The target was a NIPSNAP family protein from Actinomycetes.

Target sequence: MITCVVDYTIDAAKVAEFERFAQRWIELVNEHGGTHHGYFLPSEGASDKALALFSFPSLAAYEEYRQLFGVHPDFVAADKIRDDSGCVLRYERSFMRPLLPD

Starting nanobody (VHH), numbered sequentially along the chain: QVQLVESGGGLAQAGGSLRLSCAASGRTSSINGMAWFRQPPGKEREFVAAGITSNGKTYYADSVKGRFTISRDNAKNTVYLQMNSLKPEDTAVYYCAALILSPSGTFDYTIYWGQGTQVTVSS

Predicted complex (target, then binder):
Amino acid sequence: MITCVVDYTIDAAKVAEFERFAQRWIELVNEHGGTHHGYFLPSEGASDKALALFSFPSLAAYEEYRQLFGVHPDFVAADKIRDDSGCVLRYERSFMRPLLPD
Amino acid sequence: QVQLVESGGGLAQAGGSLRLSCAASGRTSSINGMAWFRQPPGKEREFVAAGITSNGKTYYADSVKGRFTISRDNAKNTVYLQMNSLKPEDTAVYYCAALILSPSGTFDYTIYWGQGTQVTVSS
Repeated sequence: MITCVVDYTIDAAKVAEFERFAQRWIELVNEHGGTHHGYFLPSEGASDKALALFSFPSLAAYEEYRQLFGVHPDFVAADKIRDDSGCVLRYERSFMRPLLPD
Repeated sequence: QVQLVESGGGLAQAGGSLRLSCAASGRTSSINGMAWFRQPPGKEREFVAAGITSNGKTYYADSVKGRFTISRDNAKNTVYLQMNSLKPEDTAVYYCAALILSPSGTFDYTIYWGQGTQVTVSS
């Protein structure tokens, strides 16, 4: 199992749009062979940072999954939320070995 | 460096058919998928159909399922959109898109767009 960590810099004025984008991506990951562990949004501290964590059985499984990006209509619709609003300014992905509680 | 040229647009009557073509050139071996989008008059660009190069899986917008078929000639790097049972609501500029996933472990993709071809469906 491998976990993808996505570190977002978001537009602090557009957190509501980012939440809609995030909810769609939670659903997409869960529907397409992954397990989403959630988005973590600004509360105290920086107003423009968010985090998302999700896992796939292997990096090979993740690479099959990402072939849907820009092709599958549900993925296209989810990305349109981000693109129309401009809510995501930057992001960075890291892949890590999970050590999760039971 | 991917260039896309659409062709086959034009005028059709309701119930008729058209076949769009999109020829890709340049670094075509990197293309992960090809898609058709359309922009109806006064509306935003919307997804129509797409296919994944590696496994041949295809996807369609609900509004075109059963009427439109996407296909690909890999030898010619050309994607087709067969449009049957055309409706006036299908009137739009149709755009071809090529999708390239980054090969270096970054997890972005790039979309290359064609210039578009007009499809007009009259009653």

Every structure and outcome described here was predicted by a model, and none was measured in an experiment.

The first design carried L99F in the binder's CDR3 and ranked worse than the start, which remained the working design. L99 had packed against G70 and V71 in a target loop, whereas phenylalanine kept only the G70 contact. The broad, rigid ring probably fitted this surface less closely than a branched aliphatic side chain.

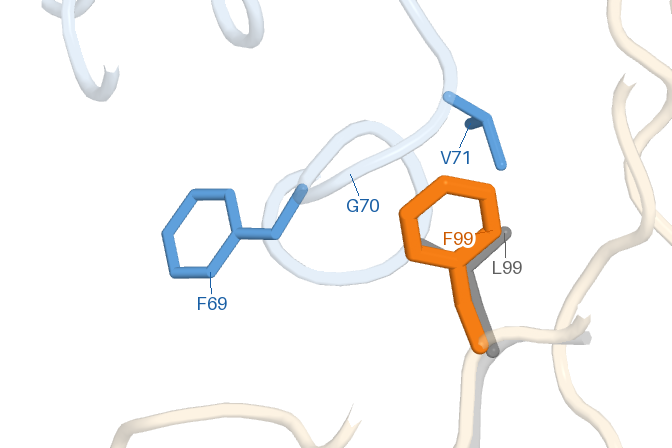
L99F is shown with the old side chain in gray, the new one in orange and target residues F69, G70 and V71 in blue. Dashes in these pictures mark polar contacts in a single prediction; the text counts only contacts that most of the models share.

Combining L99F with L101V, T106S and D108E, all in CDR3, gave a far poorer predicted binder. Previously, L101 had rested against target R66 and Q67, T106 had grazed R66, and D108 had hydrogen-bonded to Y91. The variant could not be placed reliably on the target, so its contacts were unknown and the loss could not be divided among the mutations.

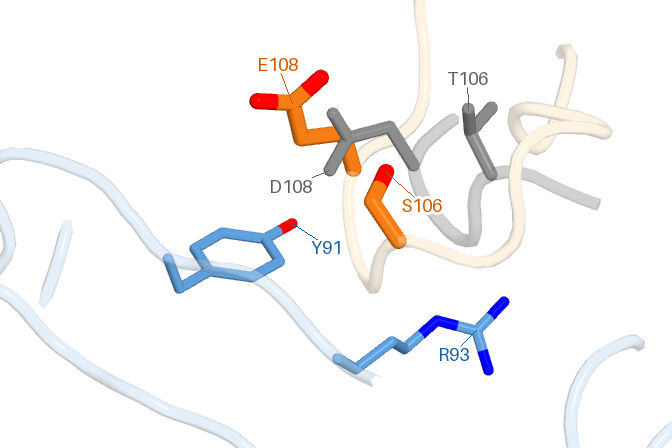
D108E and T106S are shown near target Y91 and R93.

A design with N32Y in CDR1, A50L and S54A in CDR2, and D108T in CDR3 ranked far worse. In the working design, N32 brushed target Q67, A50 lay against V71, and S54 and D108 hydrogen-bonded to Q67 and Y91, respectively. Alanine lacks serine's hydroxyl, and leucine may have crowded V71, but no trustworthy pose emerged to support either idea.

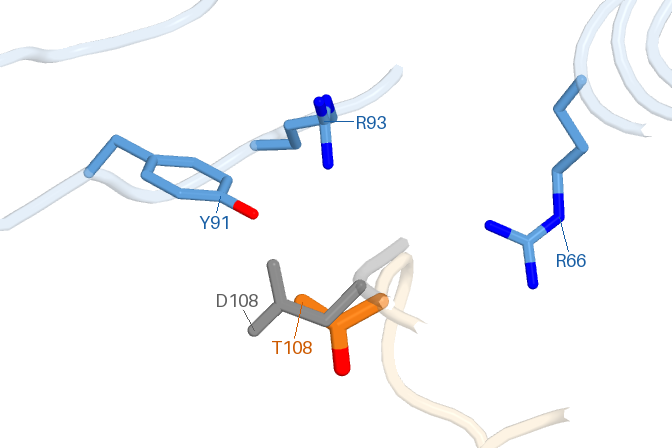
D108T is shown near target R66, Y91 and R93, with the variant laid onto the earlier design's pose.

The single CDR3 mutation L101E was predicted to weaken binding greatly. Leucine had lain against target R66 and Q67, polar residues whose carbon stems can support nonpolar packing. A nearby arginine might seem to invite glutamate, but a carboxylate is costly to pull out of water unless it meets its partner precisely. That explanation stayed tentative because the variant's placement was uncertain.

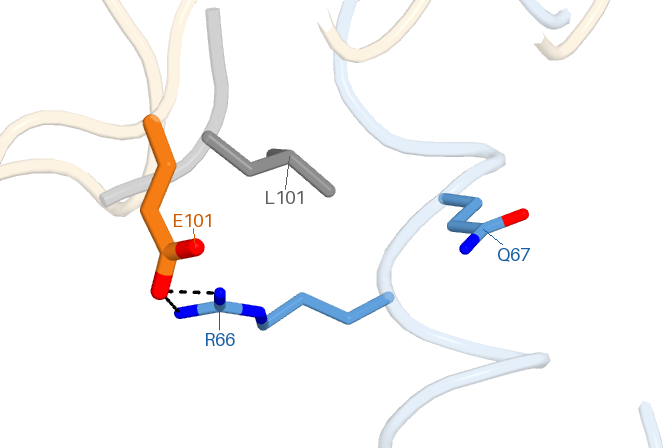
L101E is shown beside target R66 and Q67.

Next came A50L in CDR2 with T106V, F107Y and D108L in CDR3, and the predicted effect was strongly negative. A50 had touched target V71, T106 had skimmed R66, and F107 had packed against Y62 and R93. Leucine's side chain could not replace the hydrogen bond from D108 to target Y91, though without a dependable structure this was only one possible cause.

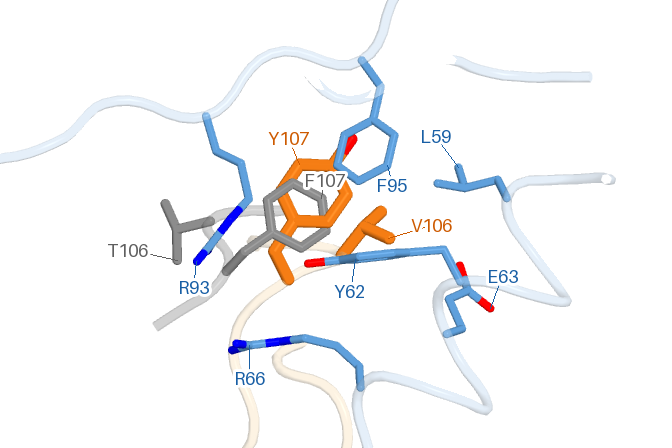
F107Y and T106V are shown among target L59, Y62, E63, R66, R93 and F95.

Y109L, in CDR3, was far inferior by the score. The tyrosine had both packed against target F69 and G70 and hydrogen-bonded to D79 in a nearby helix. Leucine offers neither a flat ring nor a hydroxyl, which may be why the model found no convincing arrangement for this complex.

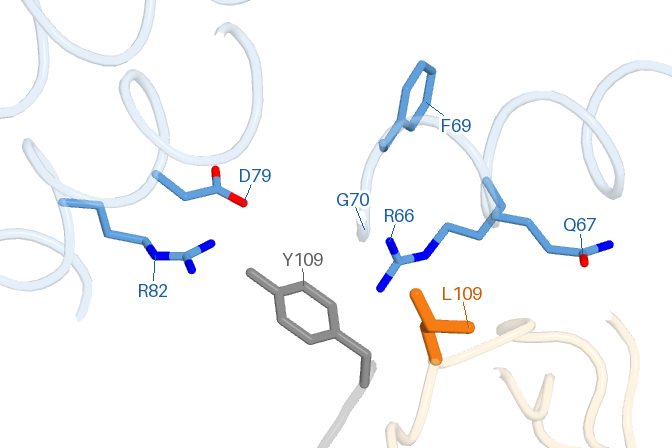
Y109L is shown with target R66, Q67, F69, G70, D79 and R82.

At the same position, Y109F ranked worse than the working design. Phenylalanine preserved the packing against target F69 and G70 but lost the bond to D79. Because only the hydroxyl was removed, this was a clean sign that it contributed. The heavier loss with leucine suggested that the ring mattered too.

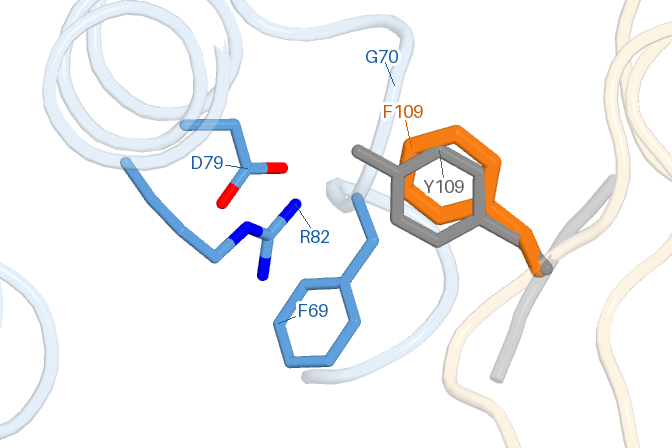
Y109F is shown with target F69, G70, D79 and R82.

The CDR1 mutation N32A produced a much poorer predicted binder. N32 had made only glancing contact with target Q67, and the alanine variant had no reliable pose. So slight a contact did not explain so large a loss, a reminder that a residue can matter even when it appears peripheral.

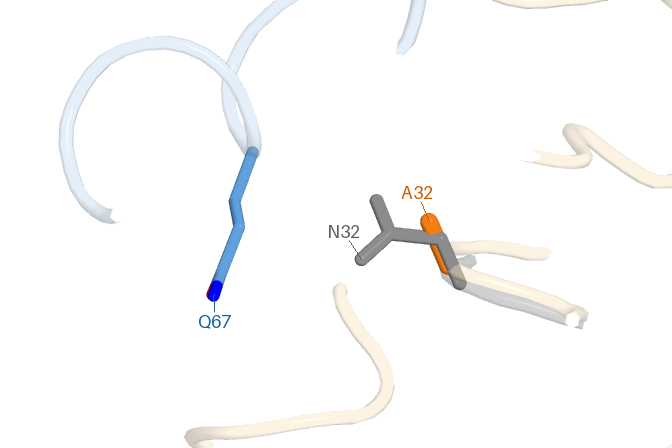
N32A is shown near target Q67.

N32Q, which lengthened the side chain by one carbon while keeping its amide, was predicted to weaken binding. Glutamine made no consistent contact where asparagine had brushed target Q67, and binder L101 also stopped packing against Q67. The placement of the amide therefore seemed to matter, beyond its mere presence.

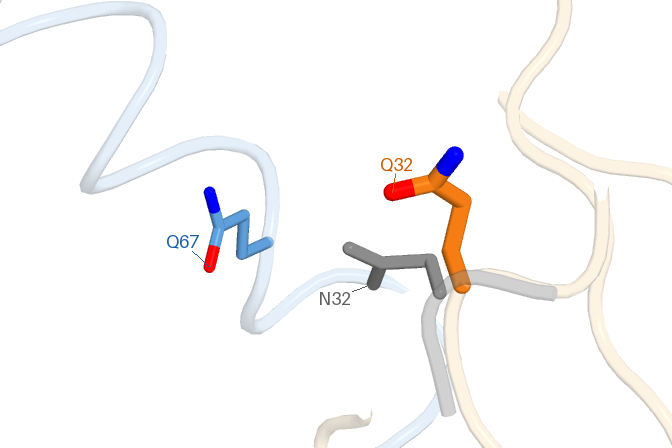
N32Q is shown near target Q67.

Back in CDR3, the predicted effect of L101R was negative. Arginine formed a salt bridge with target E63 but gave up leucine's packing against R66 and Q67. Surface salt bridges compete with water and often yield little, so this one may not have repaid the lost packing. Neither charge had matched leucine here.

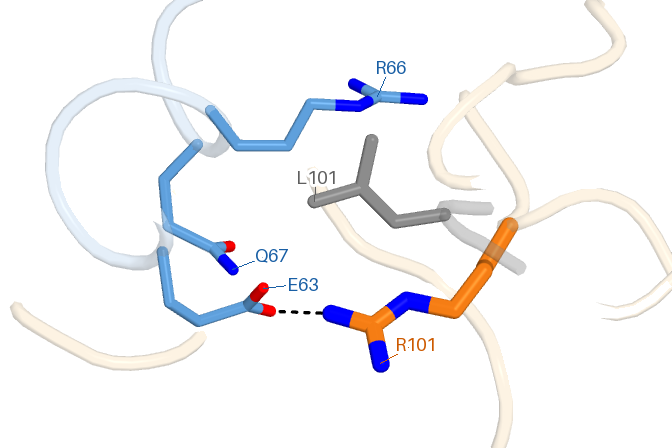
L101R is shown with target E63, R66 and Q67.

L99I, in CDR3, ranked far better and became the working design. Isoleucine packed against target G70 and V71 just as leucine had, while binder Y59 lost its contact with L68 and binder L101 its contact with Q67. The contacts alone did not account for the gain. Isoleucine branches closer to the backbone, so it may have fitted the target loop more snugly or steadied the base of CDR3.

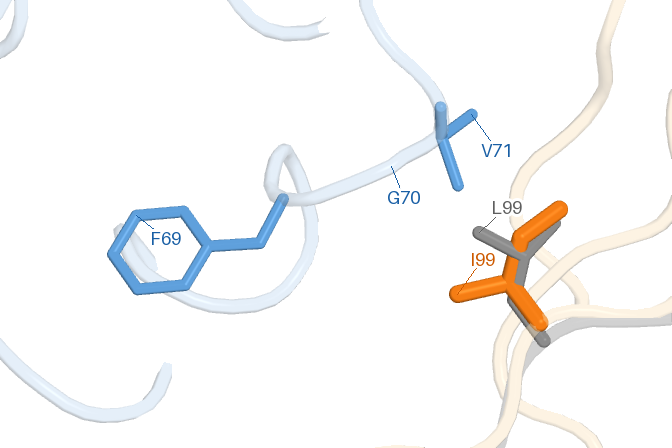
L99I is shown against target F69, G70 and V71.

On this background, G51A, I52T and Y59H in CDR2, together with Y109H in CDR3, were predicted to weaken binding sharply. Position 51 lost its faint touch on target V71, and T52 held V71 but no longer Q67. H59 retained tyrosine's contacts with V71, H72 and P73, while H109 kept F69 and the D79 hydrogen bond but lost G70.

Elsewhere, binder L101 regained target Q67, but binder N32 lost a hydrogen bond to the Q67 backbone that it made in the working design. Smaller side chains at 52 and 109 plausibly thinned the packing, although no mutation was isolated as the cause.

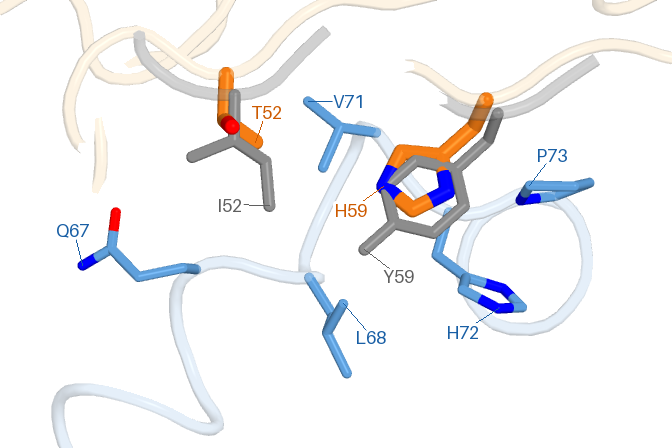
Y59H and I52T are shown with target Q67, L68, V71, H72 and P73.

With I99P in CDR3, the design was far inferior by the score. Proline touched target G70 but, unlike isoleucine, missed V71. Binder F107 gained packing against target R82, and framework E44 was no longer close to the like-charged target D84, yet these changes did not compensate. Both proline and phenylalanine had lost V71, suggesting that this contact mattered, and proline may also have distorted the backbone.

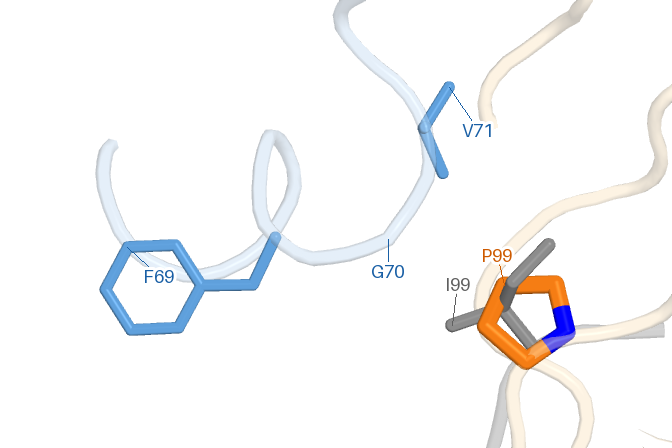
I99P is shown against target F69, G70 and V71.

Y59D in CDR2 was then combined with L101Y, F107R and Y109W in CDR3, and the design ranked far worse. Before, Y59 had covered target V71, H72 and P73, L101 had leaned on R66, F107 had only grazed Y91, and Y109 had engaged F69, G70 and D79. No credible pose was obtained. Putting a charge on a packing surface and enlarging well-placed side chains were both possible causes.

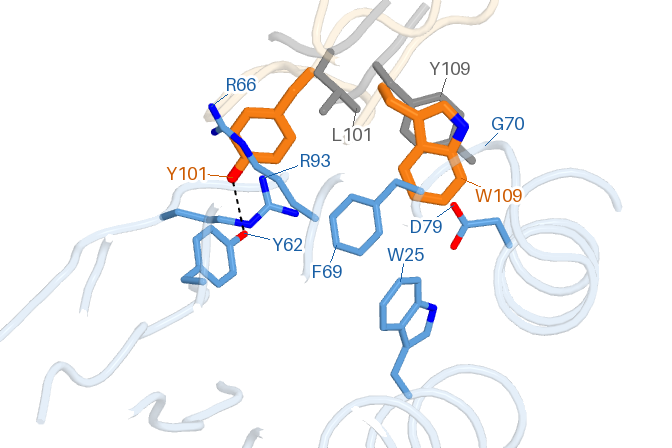
Y109W and L101Y are shown among target W25, Y62, R66, F69, G70, D79 and R93.

F107E alone left the ranking essentially unchanged, so the working design was kept. Phenylalanine and glutamate each made only marginal contact with target Y91. The starting design's packing between F107 and target Y62 and R93 was already absent on the L99I background, which probably explained why this CDR3 position tolerated such different chemistry.

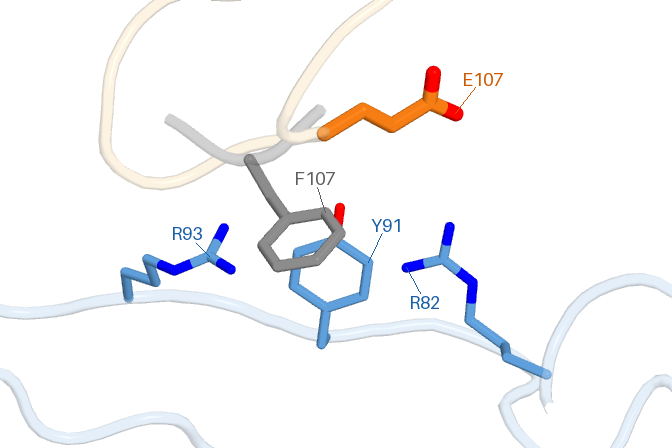
F107E is shown near target R82, Y91 and R93.

The CDR3 combination P103Q, T106Y, F107E and I111K gave a better predicted binder, and all four mutations joined L99I in the working design. Q103 skimmed target R66 as proline had, and K111 brushed G70 where isoleucine had made no lasting contact. Y106 packed against and hydrogen-bonded to target E92, while the backbone hydrogen bond to R93 passed from binder position 106 to 107.

In addition, binder G105 formed a backbone-to-backbone hydrogen bond with R93, and binder D108 gained packing against Y91. CDR3 appeared to lie more closely along the target strand from Y91 to R93, but the credit belonged to the set as a whole.

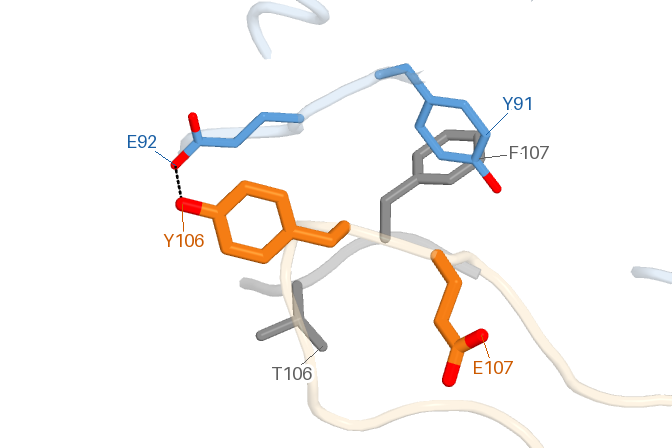
T106Y and F107E are shown beside target Y91 and E92, with the old binder laid onto the new pose.

G105P, in the same stretch of CDR3, was predicted to strengthen binding and was carried forward. Proline kept glycine's backbone-to-backbone hydrogen bond with target R93, although binder Y106 lost its hydrogen bond to E92. Glycine is very flexible and proline is constrained, so the mutation may have held the loop nearer its bound shape and lowered the cost of ordering it.

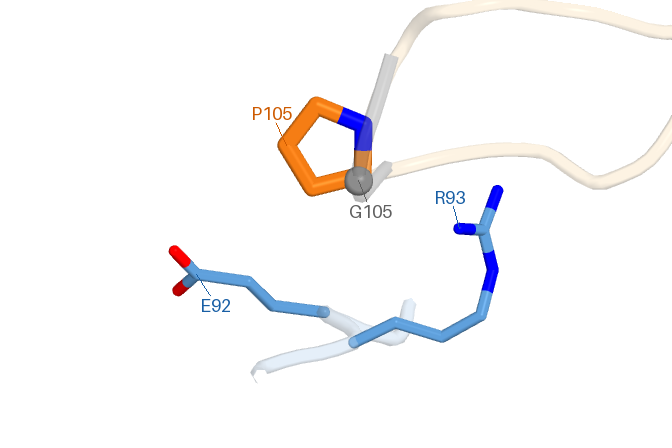
G105P is shown beside target E92 and R93.

N32W, in CDR1, ranked worse and was not kept. Tryptophan packed against target Q67 in place of asparagine's hydrogen bond to that residue's backbone, and binder L101 also regained contact with Q67. The added packing apparently did not replace a well-placed amide, in keeping with the earlier results for alanine and glutamine.

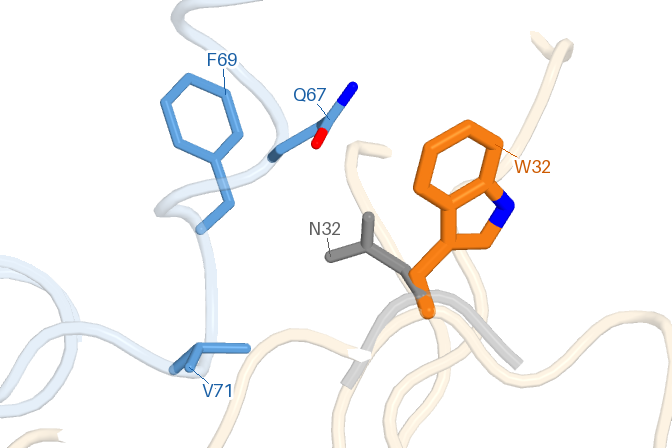
N32W is shown with target Q67, F69 and V71.

The best design overall carried L99I, P103Q, G105P, T106Y, F107E and I111K. It ranked far better than the start, and its interface was predicted with confidence.

Final sequence: QVQLVESGGGLAQAGGSLRLSCAASGRTSSINGMAWFRQPPGKEREFVAAGITSNGKTYYADSVKGRFTISRDNAKNTVYLQMNSLKPEDTAVYYCAAIILSQSPYEDYTKYWGQGTQVTVSS

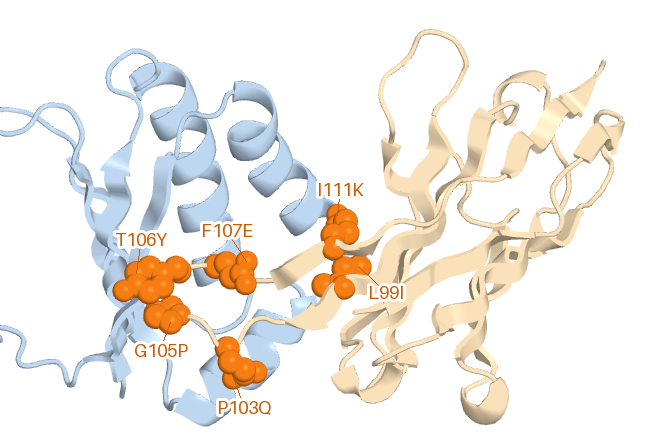
The whole final complex is shown with the target in pale blue, the binder in pale orange and the side chains that differ from the start as orange spheres.

Taken together, the predictions favored a binder that fitted closely around the target loop from F69 to H72. The clearest preferences were isoleucine at 99 against G70 and V71, and tyrosine at 109, with its ring on F69 and G70 and its hydroxyl reaching D79. Along the preceding target helix, they favored nonpolar leucine at 101 against R66 and asparagine's short amide at 32 for the Q67 backbone. Binder A50, I52, S54 and Y59 completed this patch but were changed only in groups. The framework contacts, F37 with target V76, F47 with P73 and E44 with K80, were never tested.

The predictions also favored a CDR3 running along the target strand from Y91 to R93, held largely by backbone hydrogen bonds. This arrangement had rigid proline at 105, tyrosine at 106 against E92, and D108 hydrogen-bonding to Y91 and forming a salt bridge with R93. Once I99 was present, position 107 did not need an aromatic ring. The changes to avoid, by these predictions, were phenylalanine or proline at 99, either charge at 101, replacement of N32, and removal of the hydroxyl or ring of Y109.